Biochemist: The target is a bacterial nuclear transport factor 2 family protein: MSKIEDDAACRDLAIRALRALDERDYDHVAASFDSDGIWERGGVELTGPAAVKGALEKRPPDLETRHITSNMTVDFTSNDLATVRYNLLAYAQTATQAYHLHAIFDATDQVLRDGECWRFSRRSVVASFATLG

The starting antibody Fv, numbered sequentially along each chain, is: VH: DVQLQESGPSLVKPSQTLSLTCSVTGDTETPKRFSWIRKFPGNRLEYMGYVNSSGSKYYNPSLKSRISITRDTSKNQYYLDLNSVTTEDTATYYCANIRLIYWGQGTLVTVSA VL: DIVLTQSPATLSVTPGNSVSLSCRASQSIIFFLHWYQQKSHESPRLLIKFAKKLMSGIPSRFSGSGSGTDFTLSINSVETEDFGMYFCQQSFDRNRTFGGGTKLEIK

Here is the predicted structure of the unmutated complex.
């Protein structure tokens, strides 16, 4: 595949996984990870698709989220390894909290090629700005 | 180009510790992550666990406090220790990369009094 | 643990005929299902990963299908070199599990 197609595929992986999360399509989110891929969130490491799906199934049923990506870049370390970096704006609403900006994260996705597909080998966020209170 | 080879004793007495070494030659993927798998008489395969490049480990819950998987990255060697063995631990032991693509040839370990 | 149930346990076939081997998971594993061949005195050989992705160097007469809980390995026009054991294996959970195997033997 061309370098342009690979760049687009890496961006698409990150964006579609976040859309799936907001749509509660947790199979899609889990399938975005390598079998030994790690999702670091809230100080916890989730290893592999089963752990990812299991944790997501525990999300409150009244939680609605929208994850907005911006300033996205892709840097290749090889034809089969890349890092996707972006700002991630996480909006949330619950039965007791009206729609609000929950946090802005600096997001880093390490991705690896497996044939025609790309998958997360590690996905992590660091809070840049958080809403207190 | 990639070769994995298991080594260690072929006979271990009950209650002792089974210790095996996996020696790896050639280039594998980076980061280097390796697993142990065993095949019992009757063709049942059991995944035992892995060690990843950071030194983090995962062990099959059925083996929990009896198993230790360690590494020496300078020698490109990976080690399995299984404590308090019984005759039910008789099996062919394999090492493999974490994706289970490259396998050693296996070593039969018999646990017998 | 995710249980993989393979059927049939033994499959007898005349070379030249086609066969299908079944693997059923106790819960959805999406497509995290892999197929191995193991001949006597050999290590397992990965044939297909992620349900349907044929590994390099594996003959095109092998193919995989399925998703969720039901998976199939198909061998179109079995050759004498294909006889042996076949195992499915899941990597959806990091505690990987294997099916009990299907023995493919000459009829």
């Amino acid at each position: 595949m061309s370098k342009i197609e690979d760049d687009a595929a890496c961006r698409d992986l990150a964006i579609r996984a976040l859309r799936a999360l907001d749509e509660r399509d947790y199979d899609h989110v889990a399938a975005s990870f390598d079998s030994d891929g790690i999702w670091e969130r809230g100080g916890v490491e989730l290893t592999g698709p089963a752990a990812v799906k299991g944790a997501l199934e525990k999300r409150p049923p009244d939680l609605e989220t929208r994850h907005i990506t911006s300033n996205m870049t892709v840097d290749f370390t090889s034809n089969d390894l890349a890092t996707v970096r972006y700002n991630l704006l996480a909006y949330a609403q619950t039965a007791t909290q009206a729609y609000h900006l929950h946090a802005i994260f600096d997001a880093t996705d390490q991705v690896l090629r497996d044939g025609e597909c790309w998958r997360f080998s590690r996905r992590s966020v660091v809070a840049s700005f958080a809403t207190l209170g | 180009d990639v070769q994995l080879q298991e080594s260690g004793p072929s006979l271990v007495k009950p209650s002792q510790t089974l210790s095996l070494t996996c020696s790896v030659t050639g280039d594998t993927e980076t980061p280097k992550r390796f697993s142990w798998i065993r095949k019992f008489p009757g063709n049942r395969l059991e995944y035992m666990g892995y060690v990843n490049s950071s030194g983090s480990k995962y062990y099959n819950p059925s083996l929990k406090s009896r198993i230790s998987i360690t590494r020496d990255t300078s020698k490109n060697q990976y080690y399995l220790d299984l404590n308090s063995v019984t005759t039910e631990d008789t099996a062919t032991y394999y090492c493999a990369n974490i994706r289970l693509i490259y396998w050693g040839q296996g070593t039969l370990v018999t646990v017998s009094a | 643990d995710i249980v993989l149930t393979q059927s049939p346990a033994t499959l007898s076939v005349t070379p030249g005929n086609s066969v299908s081997l079944s693997c059923r998971a106790s819960q959805s594993i999406i497509f995290f299902l892999h197929w191995y061949q193991q001949k006597s005195h050999e290590s397992p050989r990965l044939l297909i990963k992620f349900a349907k992705k044929l590994m390099s160097g594996i003959p095109s007469r092998f193919s995989g299908s399925g998703s969720g809980t039901d998976f199939t390995l198909s061998i179109n026009s079995v050759e004498t070199e294909d006889f042996g054991m076949y195992f499915c294996q899941q990597s959806f959970d990091r505690n990987r599990t294997f099916g009990g195997g299907t023995k493919l033997e000459i009829k």

Structural biologist: All structures and outcomes here are computed, not measured.

Biochemist: Take heavy-chain tyrosine 50 to arginine, with light-chain phenylalanine 92 to glutamine and arginine 96 to lysine. On the target, the tyrosine grazes Asp36 and Thr47, the phenylalanine meets Pro49, Ala50 and Lys53, and the original arginine salt-bridges Asp36. Does this mutant gain affinity?

Structural biologist: No, predicted affinity falls sharply, and no reliable pose emerges. Losing aromatic packing may contribute.

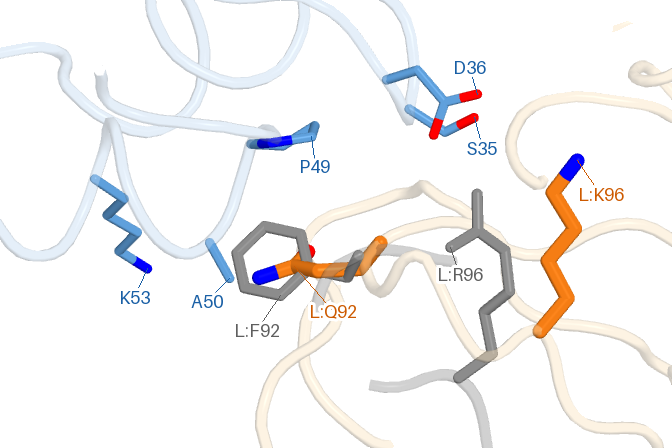
Light-chain phenylalanine 92 to glutamine and arginine 96 to lysine near target Asp36 and Pro49, with old side chains gray, new ones orange and target residues blue. These views use one predicted model apiece and draw its polar contacts as dashes; the description keeps to bonds found in a majority of the models.

Biochemist: Could light-chain lysine 49 to tyrosine, phenylalanine 50 to asparagine and arginine 94 to tyrosine cost some grip? The originals respectively salt-bridge target Asp114, lie against it and contact target Thr47.

Structural biologist: Yes, the modelled grip loosens greatly. Placement is uncertain, but removing two partners of target Asp114 is a plausible cause.

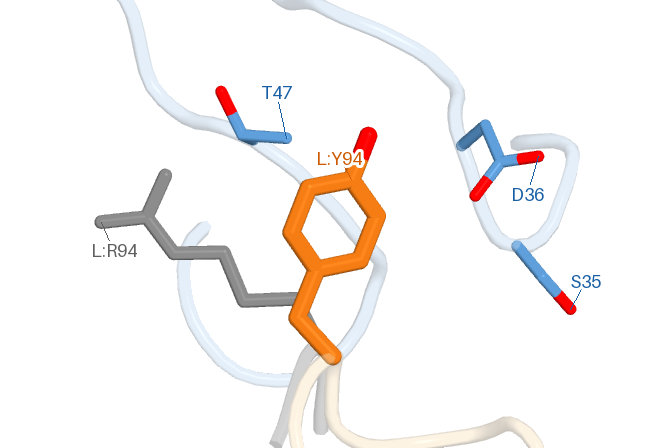
Light-chain arginine 94 to tyrosine near target Thr47.

Biochemist: Tell me what heavy-chain arginine 99 to leucine, with light-chain phenylalanine 32 to tryptophan and phenylalanine 92 to tyrosine, does to affinity. The arginine pairs with target Asp34; the rings cover target Ala31, Pro49, Ala50 and Lys53.

Structural biologist: It lowers predicted affinity greatly, leaving no dependable pose. Leucine cannot keep the salt bridge, and larger rings may fit poorly.

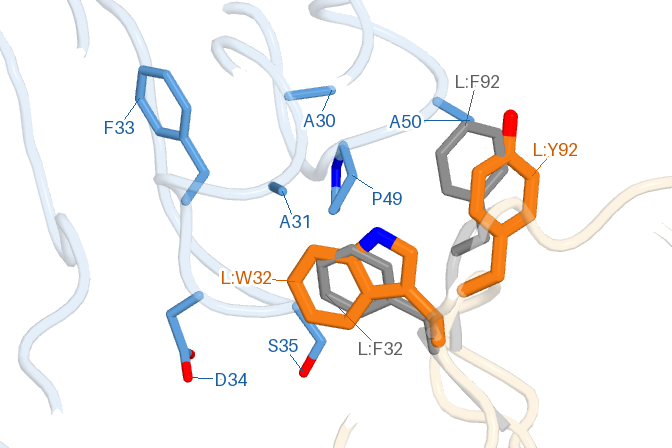
Light-chain phenylalanine 32 to tryptophan and phenylalanine 92 to tyrosine around target Pro49.

Biochemist: Better, worse or tie: heavy-chain arginine 33 to isoleucine and isoleucine 98 to glycine, with light-chain arginine 96 to lysine? The originals respectively graze, press against and salt-bridge target Asp36.

Structural biologist: Better, as predicted, so this becomes the incumbent. Heavy-chain Ile33 now rests against target Asp36, heavy-chain Gly98 hardly reaches it, and light-chain Lys96 retains the salt bridge. The rearranged packing may suit that aspartate, though no mutation earns individual credit.

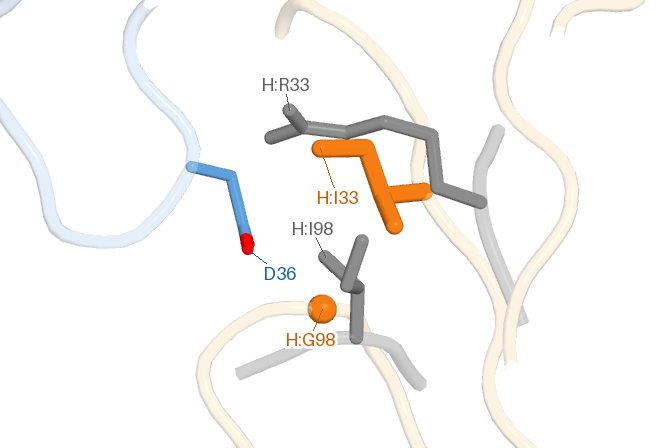
Heavy-chain arginine 33 to isoleucine and isoleucine 98 to glycine beside target Asp36.

Biochemist: What do light-chain phenylalanine 31 to asparagine, phenylalanine 32 to histidine and serine 91 to histidine do to the complex's strength? The rings cover target Ala30, Ala31, Pro49 and Arg119; the serine hydrogen-bonds target Ser35.

Structural biologist: They weaken the modelled complex severely, and its geometry is unresolved. Polar replacements probably suit the alanine and proline surface poorly.

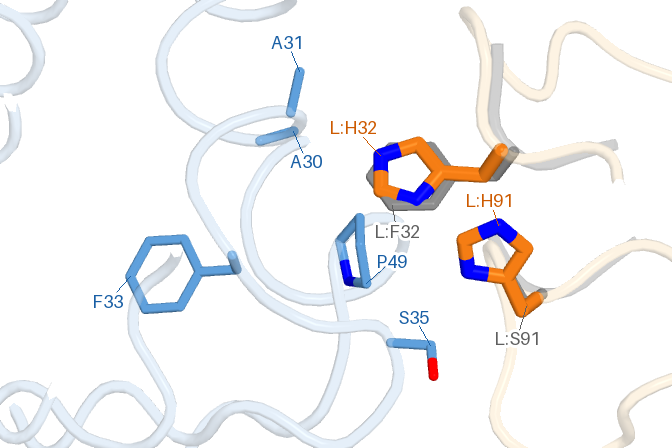
Light-chain phenylalanine 32 to histidine and serine 91 to histidine near target Ser35 and Pro49.

Biochemist: Do light-chain phenylalanine 32 to tryptophan, lysine 53 to arginine and arginine 94 to lysine gain affinity? On the target, the ring contacts Ala30, Ala31 and Pro49, the lysine sits near Arg119, and the arginine meets Thr47.

Structural biologist: No, computed affinity drops steeply, without a trustworthy pose. Tryptophan again accompanies a loss, hinting at limited room.

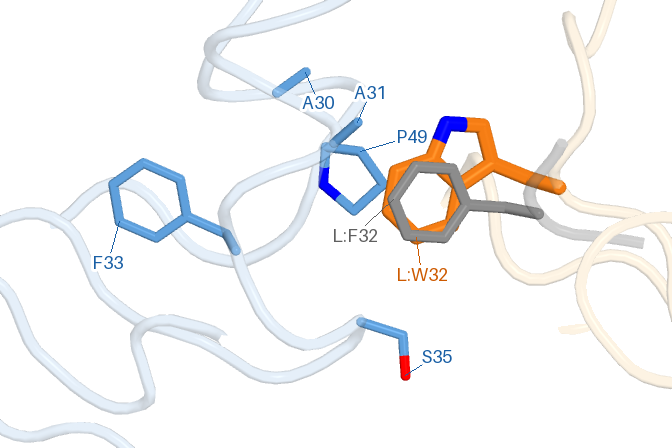
Light-chain phenylalanine 32 to tryptophan near target Ala30, Ala31 and Pro49.

Biochemist: Could heavy-chain isoleucine 101 to alanine with light-chain arginine 94 to serine loosen the grip? The isoleucine has no persistent target contact; the arginine leans on target Thr47.

Structural biologist: No, the predicted grip tightens, and both carry forward. Light-chain Ser94 only brushes target Thr47. Light-chain Phe32 gains contact with target Ser35, while light-chain Asp93 loses target Ala50. These shifts don't clearly explain the gain.

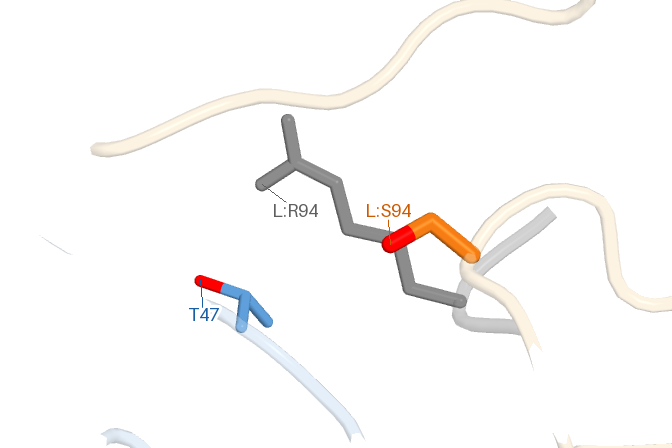
Light-chain arginine 94 to serine beside target Thr47.

Biochemist: Tell me how affinity responds to heavy-chain serine 56 to asparagine, with light-chain phenylalanine 31 to serine and phenylalanine 32 to lysine. Only the rings make steady contacts, covering target Ala30, Ala31, Ser35, Pro49 and Arg119.

Structural biologist: It is predicted to fall far below the incumbent's, with no settled pose. Burying lysine's charge against a largely nonpolar patch would probably be costly.

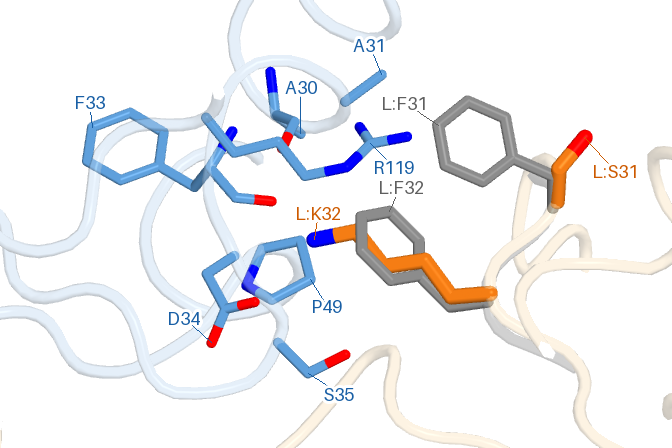
Light-chain phenylalanine 31 to serine and phenylalanine 32 to lysine, overlaid on the earlier pose near target Ala31 and Pro49.

Biochemist: Better, worse or tie: heavy-chain phenylalanine 34 to tryptophan and serine 53 to glutamine, with light-chain phenylalanine 31 to leucine? Only the light-chain residue has steady contacts, with target Ala31 and Arg119.

Structural biologist: Better in the prediction, making this the incumbent. Light-chain Leu31 keeps target Ala31, and light-chain Phe50 picks up target Arg119. Leucine seems to offer enough nonpolar surface, though the heavy-chain mutations, still without steady contacts, could help indirectly.

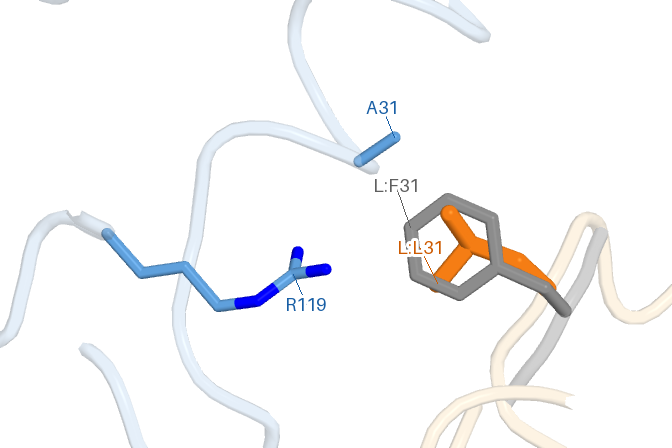
Light-chain phenylalanine 31 to leucine near target Ala31 and Arg119.

Biochemist: What do heavy-chain threonine 30 to asparagine and proline 31 to aspartate, with light-chain isoleucine 30 to glutamate, do to the complex? The originals respectively skim target Leu112, contact target Ser121 and lie against target Asp27.

Structural biologist: They weaken it greatly in the model, leaving its arrangement uncertain. The glutamate may repel target Asp27.

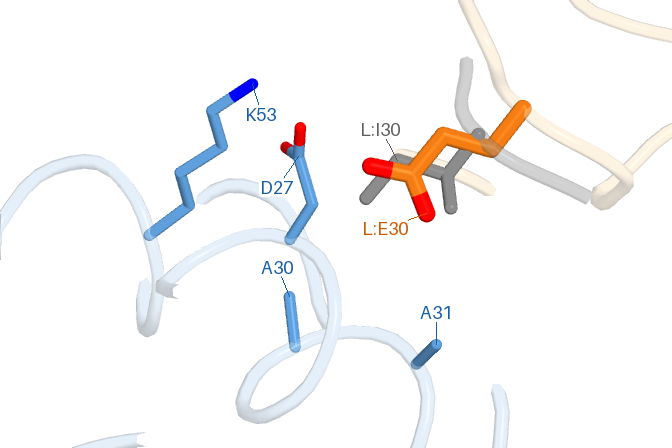
Light-chain isoleucine 30 to glutamate near target Asp27.

Biochemist: Is there an affinity gain from heavy-chain threonine 30 to phenylalanine, with light-chain phenylalanine 32 to isoleucine and phenylalanine 92 to histidine? The threonine grazes target Leu112; both original rings contact target Pro49 and its surroundings.

Structural biologist: No, predicted affinity is much reduced, with no convincing pose. Branched isoleucine and polar histidine may not reproduce those flat, nonpolar faces.

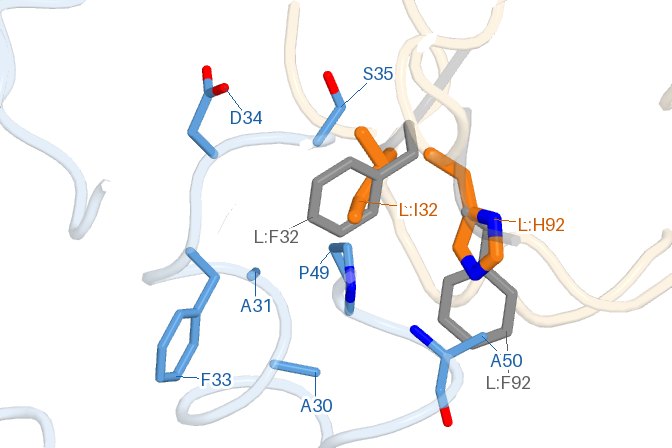
Light-chain phenylalanine 32 to isoleucine and phenylalanine 92 to histidine around target Pro49.

Biochemist: Could light-chain isoleucine 30 to threonine, phenylalanine 50 to leucine and lysine 53 to leucine cost grip? On the target, the isoleucine meets Asp27, the ring covers Asp114 and Arg119, and the lysine hydrogen-bonds Asp114's backbone.

Structural biologist: Yes, the computed grip loosens greatly. The threonine keeps target Asp27, but both leucines make only glancing contact, and the hydrogen bond disappears. Light-chain Leu31 and Phe32 also lose target Ala31 and Ala30, respectively. These losses probably outweigh removing a positive charge near target Arg119.

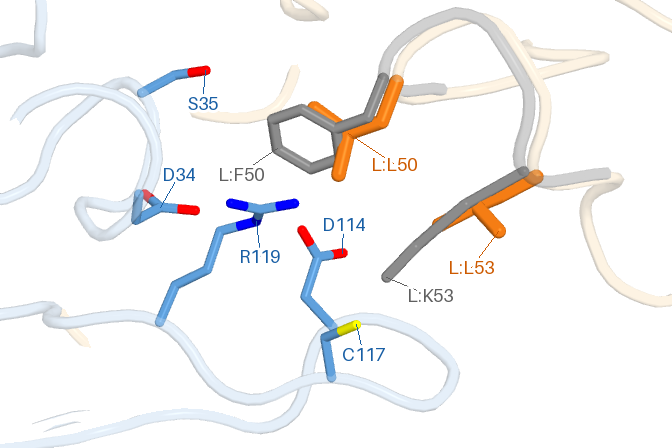
Light-chain phenylalanine 50 to leucine and lysine 53 to leucine near target Asp114 and Arg119.

Biochemist: Tell me what light-chain leucine 31 to aspartate, phenylalanine 32 to tyrosine and serine 91 to valine do to affinity. The first two cover the patch around target Ala31; the serine hydrogen-bonds target Ser35.

Structural biologist: They lower predicted affinity sharply, and the pose changes. The aspartate grazes target Arg16, tyrosine and valine meet target Cys117, and valine's backbone hydrogen-bonds target Arg119. These contacts apparently cannot replace the original ones.

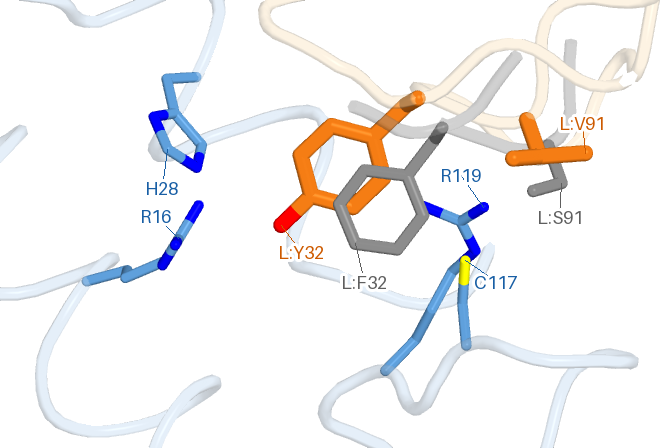
Light-chain phenylalanine 32 to tyrosine and serine 91 to valine near target Cys117 and Arg119, with the old binder overlaid on the new pose.

Biochemist: Better, worse or tie: heavy-chain proline 31 to isoleucine, with light-chain isoleucine 30 to lysine and phenylalanine 92 to methionine? The originals contact target Ser121, Asp27, and Pro49 with Ala50, respectively.

Structural biologist: Far worse, by prediction, and without a reliable placement. Lysine could in principle pair with target Asp27, but lost packing may matter more.

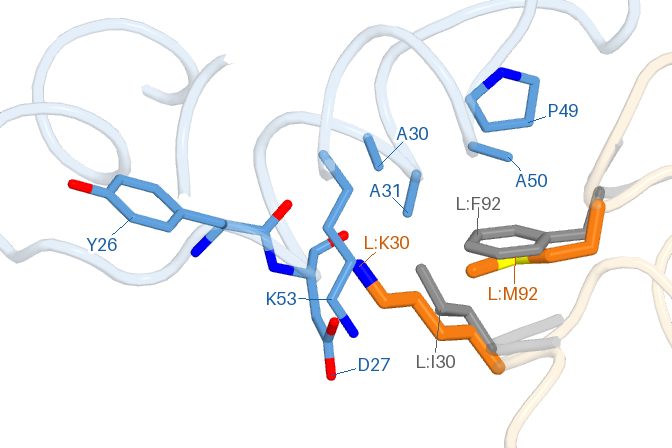
Light-chain isoleucine 30 to lysine and phenylalanine 92 to methionine, overlaid on the earlier pose near target Asp27 and Pro49.

Biochemist: What do heavy-chain glycine 98 to asparagine, with light-chain phenylalanine 32 to leucine and phenylalanine 50 to isoleucine, do to the complex? The glycine skims target Asp36; the rings cover the patches around target Pro49 and Asp114.

Structural biologist: They weaken the predicted complex severely, leaving no clear pose. Hydrophobicity alone may be insufficient where those rings sit.

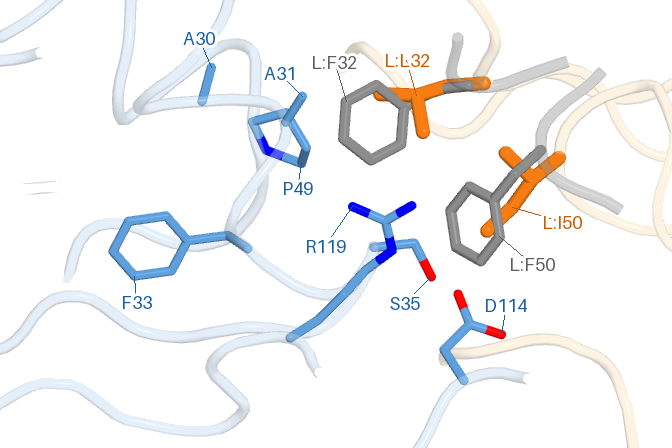
Light-chain phenylalanine 32 to leucine and phenylalanine 50 to isoleucine near target Pro49 and Asp114.

Biochemist: Which design comes out best?

Structural biologist: The incumbent, with heavy-chain Ile33, Trp34, Gln53, Gly98 and Ala101, and light-chain Leu31, Ser94 and Lys96. It is predicted to be far better than the start, with a confidently modelled interface: VH: DVQLQESGPSLVKPSQTLSLTCSVTGDTETPKIWSWIRKFPGNRLEYMGYVNQSGSKYYNPSLKSRISITRDTSKNQYYLDLNSVTTEDTATYYCANGRLAYWGQGTLVTVSA VL: DIVLTQSPATLSVTPGNSVSLSCRASQSIILFLHWYQQKSHESPRLLIKFAKKLMSGIPSRFSGSGSGTDFTLSINSVETEDFGMYFCQQSFDSNKTFGGGTKLEIK

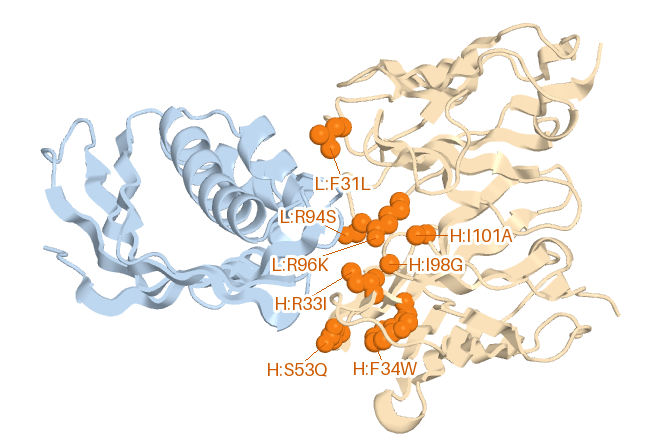
The final complex, with the target pale blue, the binder pale orange and side chains that differ from the start as orange spheres.

Biochemist: What does this target want from a binder?

Structural biologist: The predictions favor phenylalanines at light-chain 32 and 92 around target Pro49, and at light-chain 50 against target Asp114 and Arg119. Aliphatic side chains suit light-chain 30 and 31, against target Asp27 and Ala31, while a small hydroxyl at light-chain 91 hydrogen-bonds target Ser35.

They also favor positive partners for three target aspartates: heavy-chain Arg99 for Asp34, light-chain Lys96 for Asp36, and light-chain Lys49 for Asp114, whose backbone also engages light-chain Lys53. Heavy-chain Pro31 and Ile33 add packing against target Ser121 and Asp36, and small residues suffice at heavy-chain 98 and light-chain 94.

The predictions argue against removing those salt bridges, putting charge on the alanine and proline patch, or replacing the three phenylalanines, even with other aromatics. Every mutant combines several mutations, so each positional preference remains an inference.